Fitting an antibody Fv to a GNAT acetyltransferase

The site on this GNAT family acetyltransferase from Bacillota poses a problem of mixed chemistry. Nonpolar side chains lie among glutamates, lysine and arginine, across a helix and neighboring strands and loops. A binder has to cover the greasy surface without stranding polar groups away from water or a partner. Every structure and binding change here is computed, and none is confirmed by measurement.

Target sequence: MAAETFGNWLEIEYLYVSEDLRGQGIGSEILCKAEQEARERKCKYSFVNTFQFQAPDFYKKHGYKEVFALKEYPYTGERYYYTKDL

Starting Fv: VH: QVQLQESGPGLVKPSETLSLTCAVSGHSIISDYFWGWIRQPPGRGLEWIGSIHYSGYTDTNPSLKSRATISVDTSKNQFSLKLNSVTAADTAVYYCARTFGDIMIFDYWGQGTLVTVSS VL: DIQLTQSPSFLSASVGDRVTIICRASQGIFFLLAWYQQKPGKAPKLLIYAADYLHSGVPSRFSGSGSGTEFTLTISSLQPEDFATYYCQQVSRLPLTFGQGTKVEIK

Co-folded model of the target and the binder:
């Protein structure tokens, strides 16, 4: 997971949730750990971008809202952009 | 069990192209993992070359991006590395690997193949 | 690029010793660090991920800690099979980078 804070925002770029680990809590634990650290740094919002194959429903289940998507990225996939109020 | 096996020439002449293939068994490459190439010069540390998802999404180390091409052949359950214009500095053991979890780290590795760049 | 510097680069120890290896990042990486073990002629083996999570099948004498810029790998009681080179790897930013390694040898 590539992540950093910038002002009021947590920015997440590389949170992958593999099929073998979906529903196992590892992705949720890592996401929650990142969100808690961002709250301690006084961040108000979280931003994540992810590919279709990185389980966009996972982010939706964690309170993220889709704000943008790119089709055919880079060729046959899709890339999604999500935000959440912390 | 997931198994990865590197193959390709062990000796490559300077200025030529290093070409390696990783055969994946026990798991489909059409899956939501990344497949990576990592190299290790003799007696030295590890360098990530790049990673690929079967959809075509690829990340490559900027230090190698002008020379390195990573590709996938889903019909053969394989992925490959081509490294152009090699020099002696490209002599290394080359590993292929699969990522683990929702972090870009590697839990299944091939045994590695030594590629020597020599006249 | 994020540089990872390991301390020490070389360590001589006896069976039963407690061994601590430090990995320092050139900038903050949260908890986004992994540890690998590598024996001569073999591929690296994942030990620890997310700074302190023990990978499946790894003996409990291995543990990790840290966040931000400083991380540790601890072997509570060194065993004969633990003589190897240990690498840290960050996964916070591309390119993925590794520490230079810490070689642990028998005293």

Numbering runs sequentially along each chain rather than by an antibody scheme. Binder residues are marked HC (heavy chain) or LC (light chain), and unmarked residues are the target's. Each design modifies the current lead, initially the starting Fv.

The first design combines HC S55D in CDR-H2 with LC Y49F in the framework, where neither old residue holds a steady contact. With these replacements, the binder may well bind the target just as before. HC D55 meets P74 and LC F49 meets I26, apparently to little profit, and neither is kept.

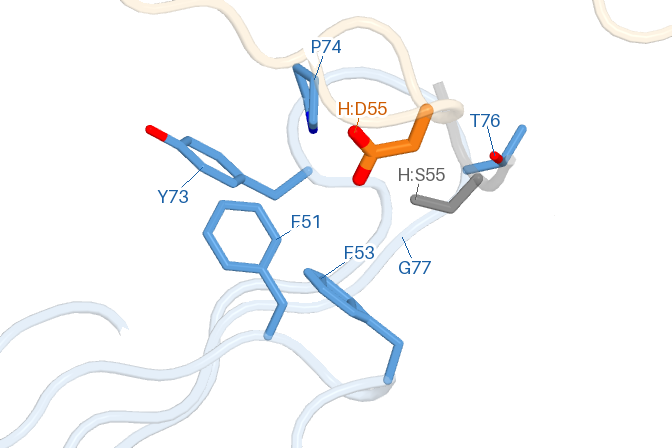
HC S55D near target F51, F53, Y73 and P74, with the old side chain gray, the new one orange and target residues blue. Each close-up shows one of several predicted models, with close polar atoms joined by dashes; the description keeps to bonds found in a majority of the models.

Next come HC D102G in CDR-H3 and LC V91W and S92Q in CDR-L3. HC D102 lies against Y16 and V17 and hydrogen-bonds to the backbones of Y16 and G27, while the two LC residues only graze the target's N-terminus. Benchmarked against the current lead, this variant ranks higher for predicted binding, and all three replacements carry forward. The glycine gives up those hydrogen bonds, but LC W91 rests on M1 and LC Q92 hydrogen-bonds to E4. The longer side chains may compensate, though no single replacement can be credited.

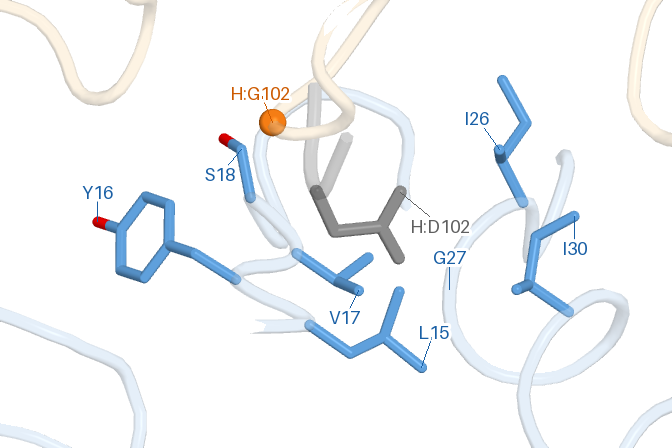
HC D102G beside target Y16, V17, S18 and G27.

HC D32M and Y33L in CDR-H1 accompany LC F31W in CDR-L1. HC D32 hydrogen-bonds to Y16 and touches S18, HC Y33 brushes D20 and L21, and LC F31 covers helix residues I30, K33, A34 and E37. The predicted effect on binding is unfavorable, and the set is dropped. No reliable pose emerges, so a lost hydrogen bond and crowding by tryptophan remain only possible causes.

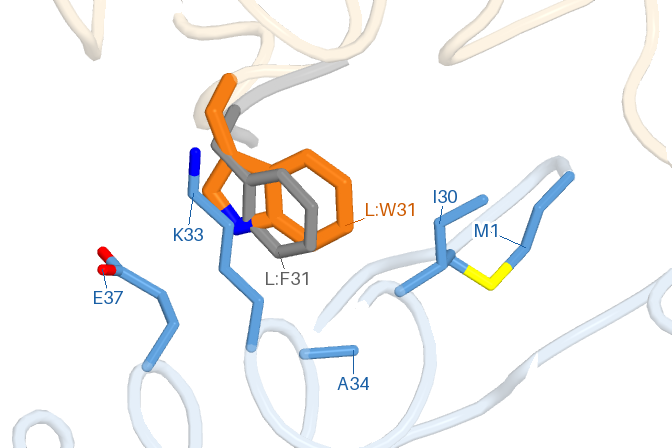
LC F31W by target I30, K33, A34 and E37.

HC Y57W in CDR-H2 is paired with LC F31Y. HC Y57 hydrogen-bonds to Y14 and contacts F51 and F53, while LC F31 sits on the helix. This binder is expected to bind about as avidly as the current lead, which stands. HC W57 retains Y14 and F51 and reaches Y73, P74 and R79. LC Y31 adds hydrogen bonds to the backbone at I30 and A34, which may merely repay the cost of taking its hydroxyl out of water.

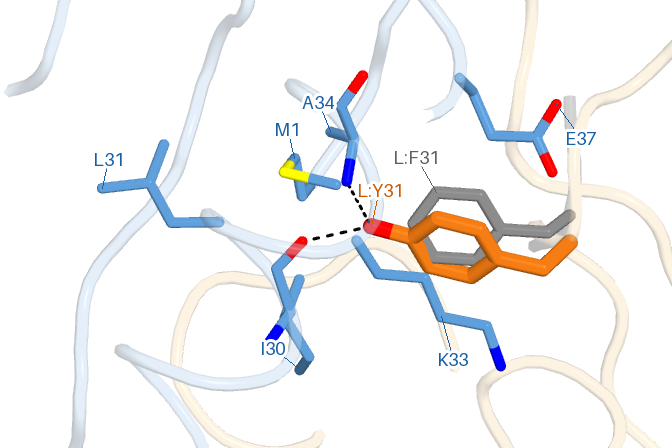
LC F31Y with target I30, K33, A34 and E37.

HC F34L in CDR-H1 and LC G28H in CDR-L1 replace a ring resting on Y16 and a glycine skimming E4. The variant ranks about level with the current lead for computed binding and is set aside. HC L34 contacts Y14 instead, and LC H28 hydrogen-bonds to R41, but LC F30 slips off L10 and A34. Gains and losses plausibly cancel.

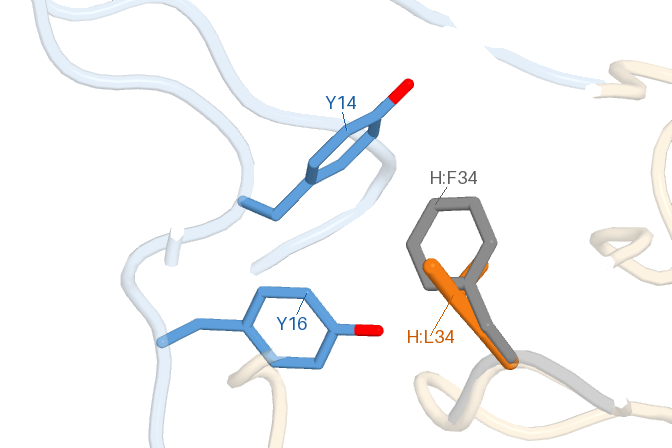
HC F34L near target Y14 and Y16, with the old binder superimposed on the new pose.

The next replacements are LC F30Q in CDR-L1 and LC L96T in CDR-L3. LC F30 nestles among A3, T5, L10, A34, E37 and R41, whereas LC L96 scarcely reaches M1. The modelled effect on binding is strongly unfavorable, and both are rejected. The complex cannot be placed with confidence. A polar amide probably substitutes poorly for a ring bridging strands and helix, although LC L96T could contribute.

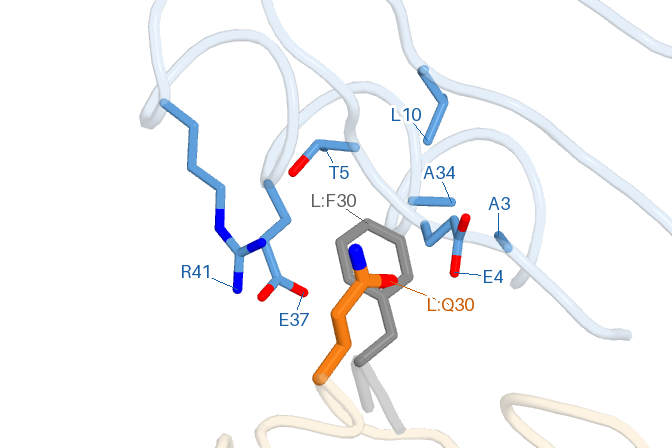
LC F30Q among target A3, T5, L10, A34, E37 and R41.

HC Y57W returns with LC L32V in CDR-L1. The old tyrosine engages Y14, F51 and F53, and the leucine touches A3. Binding is predicted to stay much as before, so the current lead remains. HC W57 now holds only F51, and LC V32 just brushes M1, suggesting that the surrendered contacts matter little.

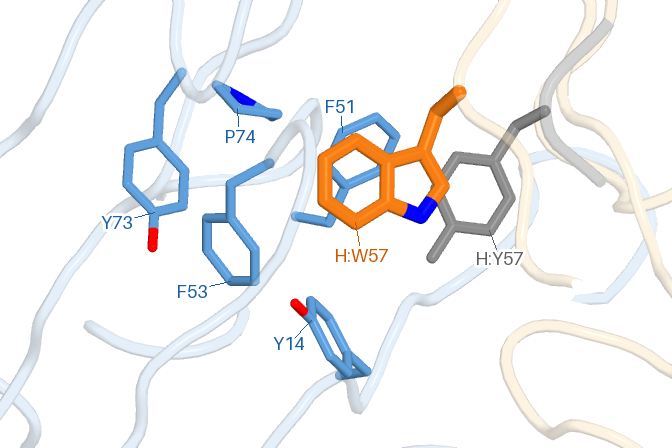
HC Y57W near target Y14, F51 and F53.

LC F30Q and F31L together replace the adjacent rings that span the target from A3 and L10 to the helix at I30 through R41. Against the current lead, the variant ranks far lower for predicted binding and is discarded. No dependable pose is found. Removing both flat, nonpolar faces likely leaves this patch poorly covered.

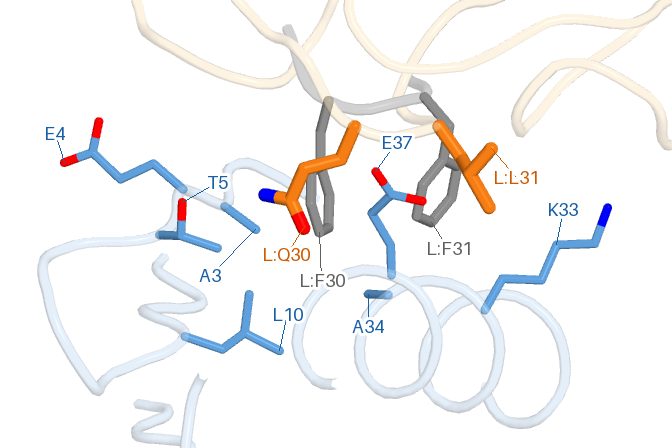
LC F30Q and F31L beside target A3, T5, L10, K33, A34 and E37.

LC D52N in CDR-L2 comes with LC R93Y in CDR-L3. The aspartate forms a salt bridge with K33, and the arginine has no persistent partner in the current lead. The computed effect on binding is essentially null, and neither is adopted. LC N52 still hydrogen-bonds to K33 and LC Y93 bonds to E4, while LC F30 loses T5. A neutral partner for K33 may suffice.

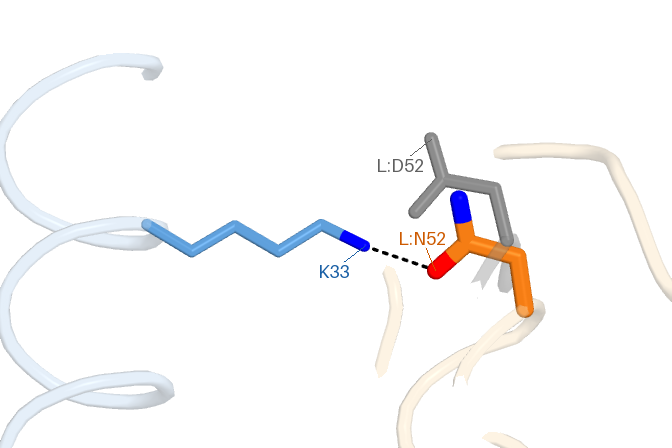
LC D52N next to target K33.

HC G102E alone replaces a glycine in glancing contact with Y16, V17 and S18. With it, the binder is predicted to bind the target more avidly, and it becomes the current lead. HC E102 lies against V17 and L21 and hydrogen-bonds to the G27 backbone, while LC W91 gains I30. Glutamate probably fills space that glycine leaves empty, with more reach than the original aspartate.

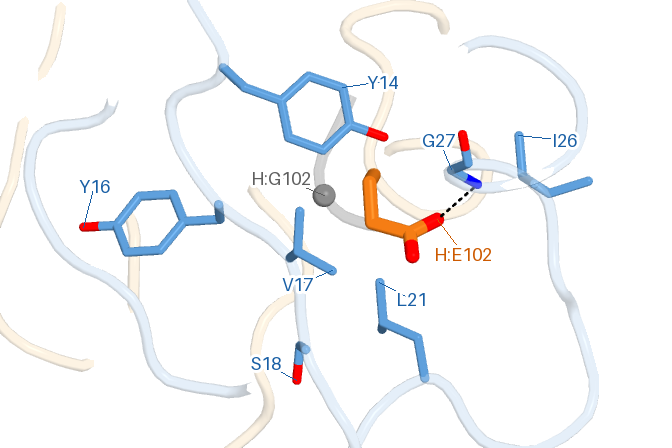
HC G102E among target Y16, V17, S18, L21 and G27.

HC G101D in CDR-H3 is combined with LC F30P. The glycine sits loosely by L21, Q24 and I26, and the phenylalanine occupies its niche between strands and helix. Predicted binding ranks far below the current lead's, and the pair is dropped. Without a trustworthy pose the cause is uncertain: proline removes the ring and constrains the loop, while aspartate brings charge near nonpolar residues.

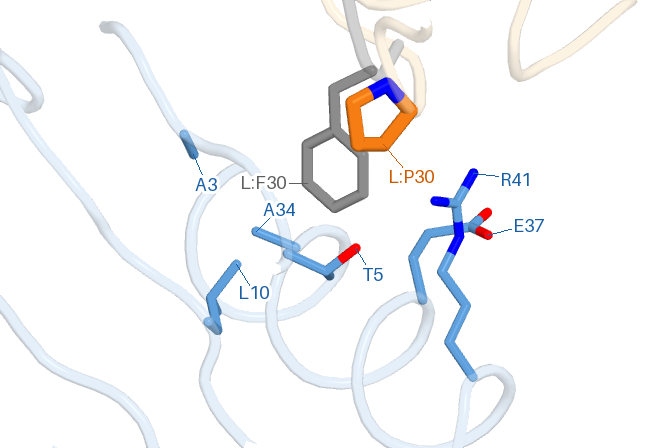
LC F30P among target A3, T5, L10, A34, E37 and R41.

HC Y57T and D59E both fall in CDR-H2, where the tyrosine now only grazes Y16 and F51 and the aspartate has no lasting contact. The predicted effect on binding is about null, so neither is retained. The new side chains find no steady partner, and LC W91 loses I30. These HC positions appear peripheral.

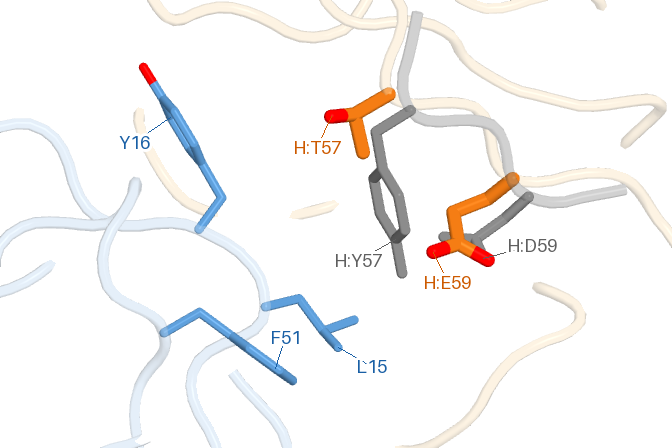
HC Y57T and D59E near target L15, Y16 and F51.

HC Y57T recurs with LC W91T, replacing that loosely engaged tyrosine and a tryptophan resting on I30. This binder is expected to bind more avidly, and both replacements enter the current lead. Neither threonine makes substantial contact. HC D32, however, gains hydrogen bonds to the backbone of E19 and D20, and HC E102 trades its G27 bond for a backbone pairing with M1. Less bulk may let the Fv settle differently, but the threonines' own contacts do not explain the gain.

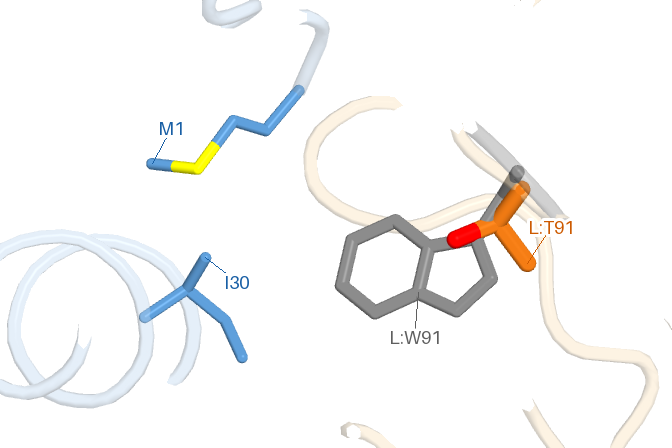
LC W91T near target M1 and I30.

LC G28S is joined by LC Y53W in CDR-L2. The glycine skims E4, and the tyrosine lies on E29 and K33. Benchmarked against the current lead, the variant ranks higher for modelled binding and takes its place. LC S28 hydrogen-bonds to E4 and LC W53 extends onto I30, although LC Y49 loses E29. The added polar link, the broader ring or both could be responsible.

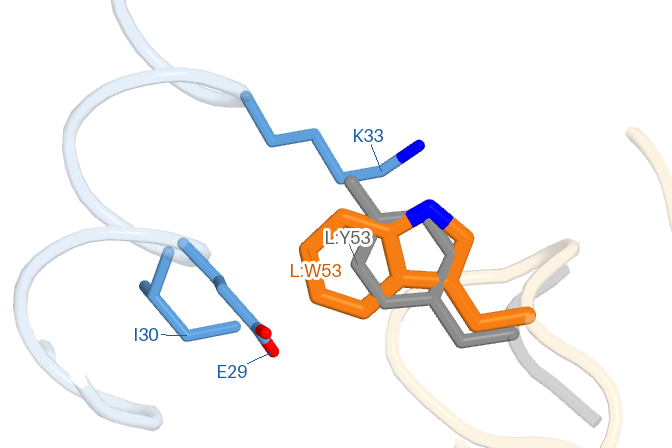
LC Y53W along target E29, I30 and K33.

HC E102G removes a side chain that now contacts L15, Y16, I26 and G27 and hydrogen-bonds to S18, at a position whose backbone pairs with M1. The predicted effect on binding is strongly unfavorable, so glutamate stays. Glycine makes only faint contacts, HC D32 loses Y16 and HC I103 loses I26. Glutamate thus seems to brace its neighbors too, and the earlier gain with HC D102G may have owed more to the accompanying LC replacements.

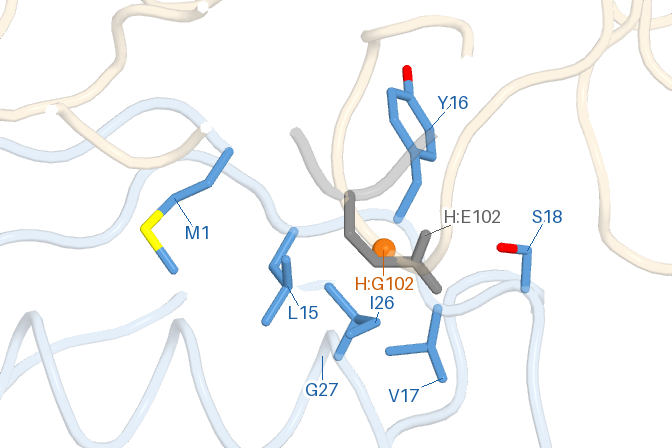
HC E102G among target M1, L15, Y16, S18, I26 and G27.

The best design overall carries HC Y57T and D102E with LC G28S, Y53W, V91T and S92Q. Its interface is confidently modelled, and its predicted binding is far better than the starting Fv's.

Final Fv: VH: QVQLQESGPGLVKPSETLSLTCAVSGHSIISDYFWGWIRQPPGRGLEWIGSIHYSGTTDTNPSLKSRATISVDTSKNQFSLKLNSVTAADTAVYYCARTFGEIMIFDYWGQGTLVTVSS VL: DIQLTQSPSFLSASVGDRVTIICRASQSIFFLLAWYQQKPGKAPKLLIYAADWLHSGVPSRFSGSGSGTEFTLTISSLQPEDFATYYCQQTQRLPLTFGQGTKVEIK

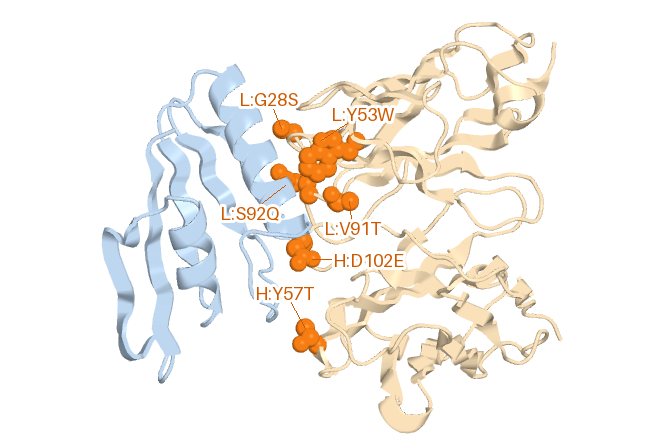
The final complex, with the target pale blue, the binder pale orange and side chains that differ from the start as orange spheres.

For this target, the predictions favor aromatic cover on the helix: phenylalanine at LC 30, phenylalanine or tyrosine at LC 31, and tryptophan at LC 53, with HC I103 against I26 and I30. They favor glutamate at HC 102, the best-isolated preference, beside the loop from L15 to S18. Around this core, the favored model places hydrogen-bonding side chains at HC 32 for Y16 and S18, LC 28 for E4, LC 52 for K33 and LC 92 for the A3 backbone. Small threonines suffice at HC 57 and LC 91, and extra peripheral contacts often bring no predicted gain. The predictions argue against glycine at HC 102 and against glutamine or proline at LC 30, although that ring was only ever replaced alongside another residue.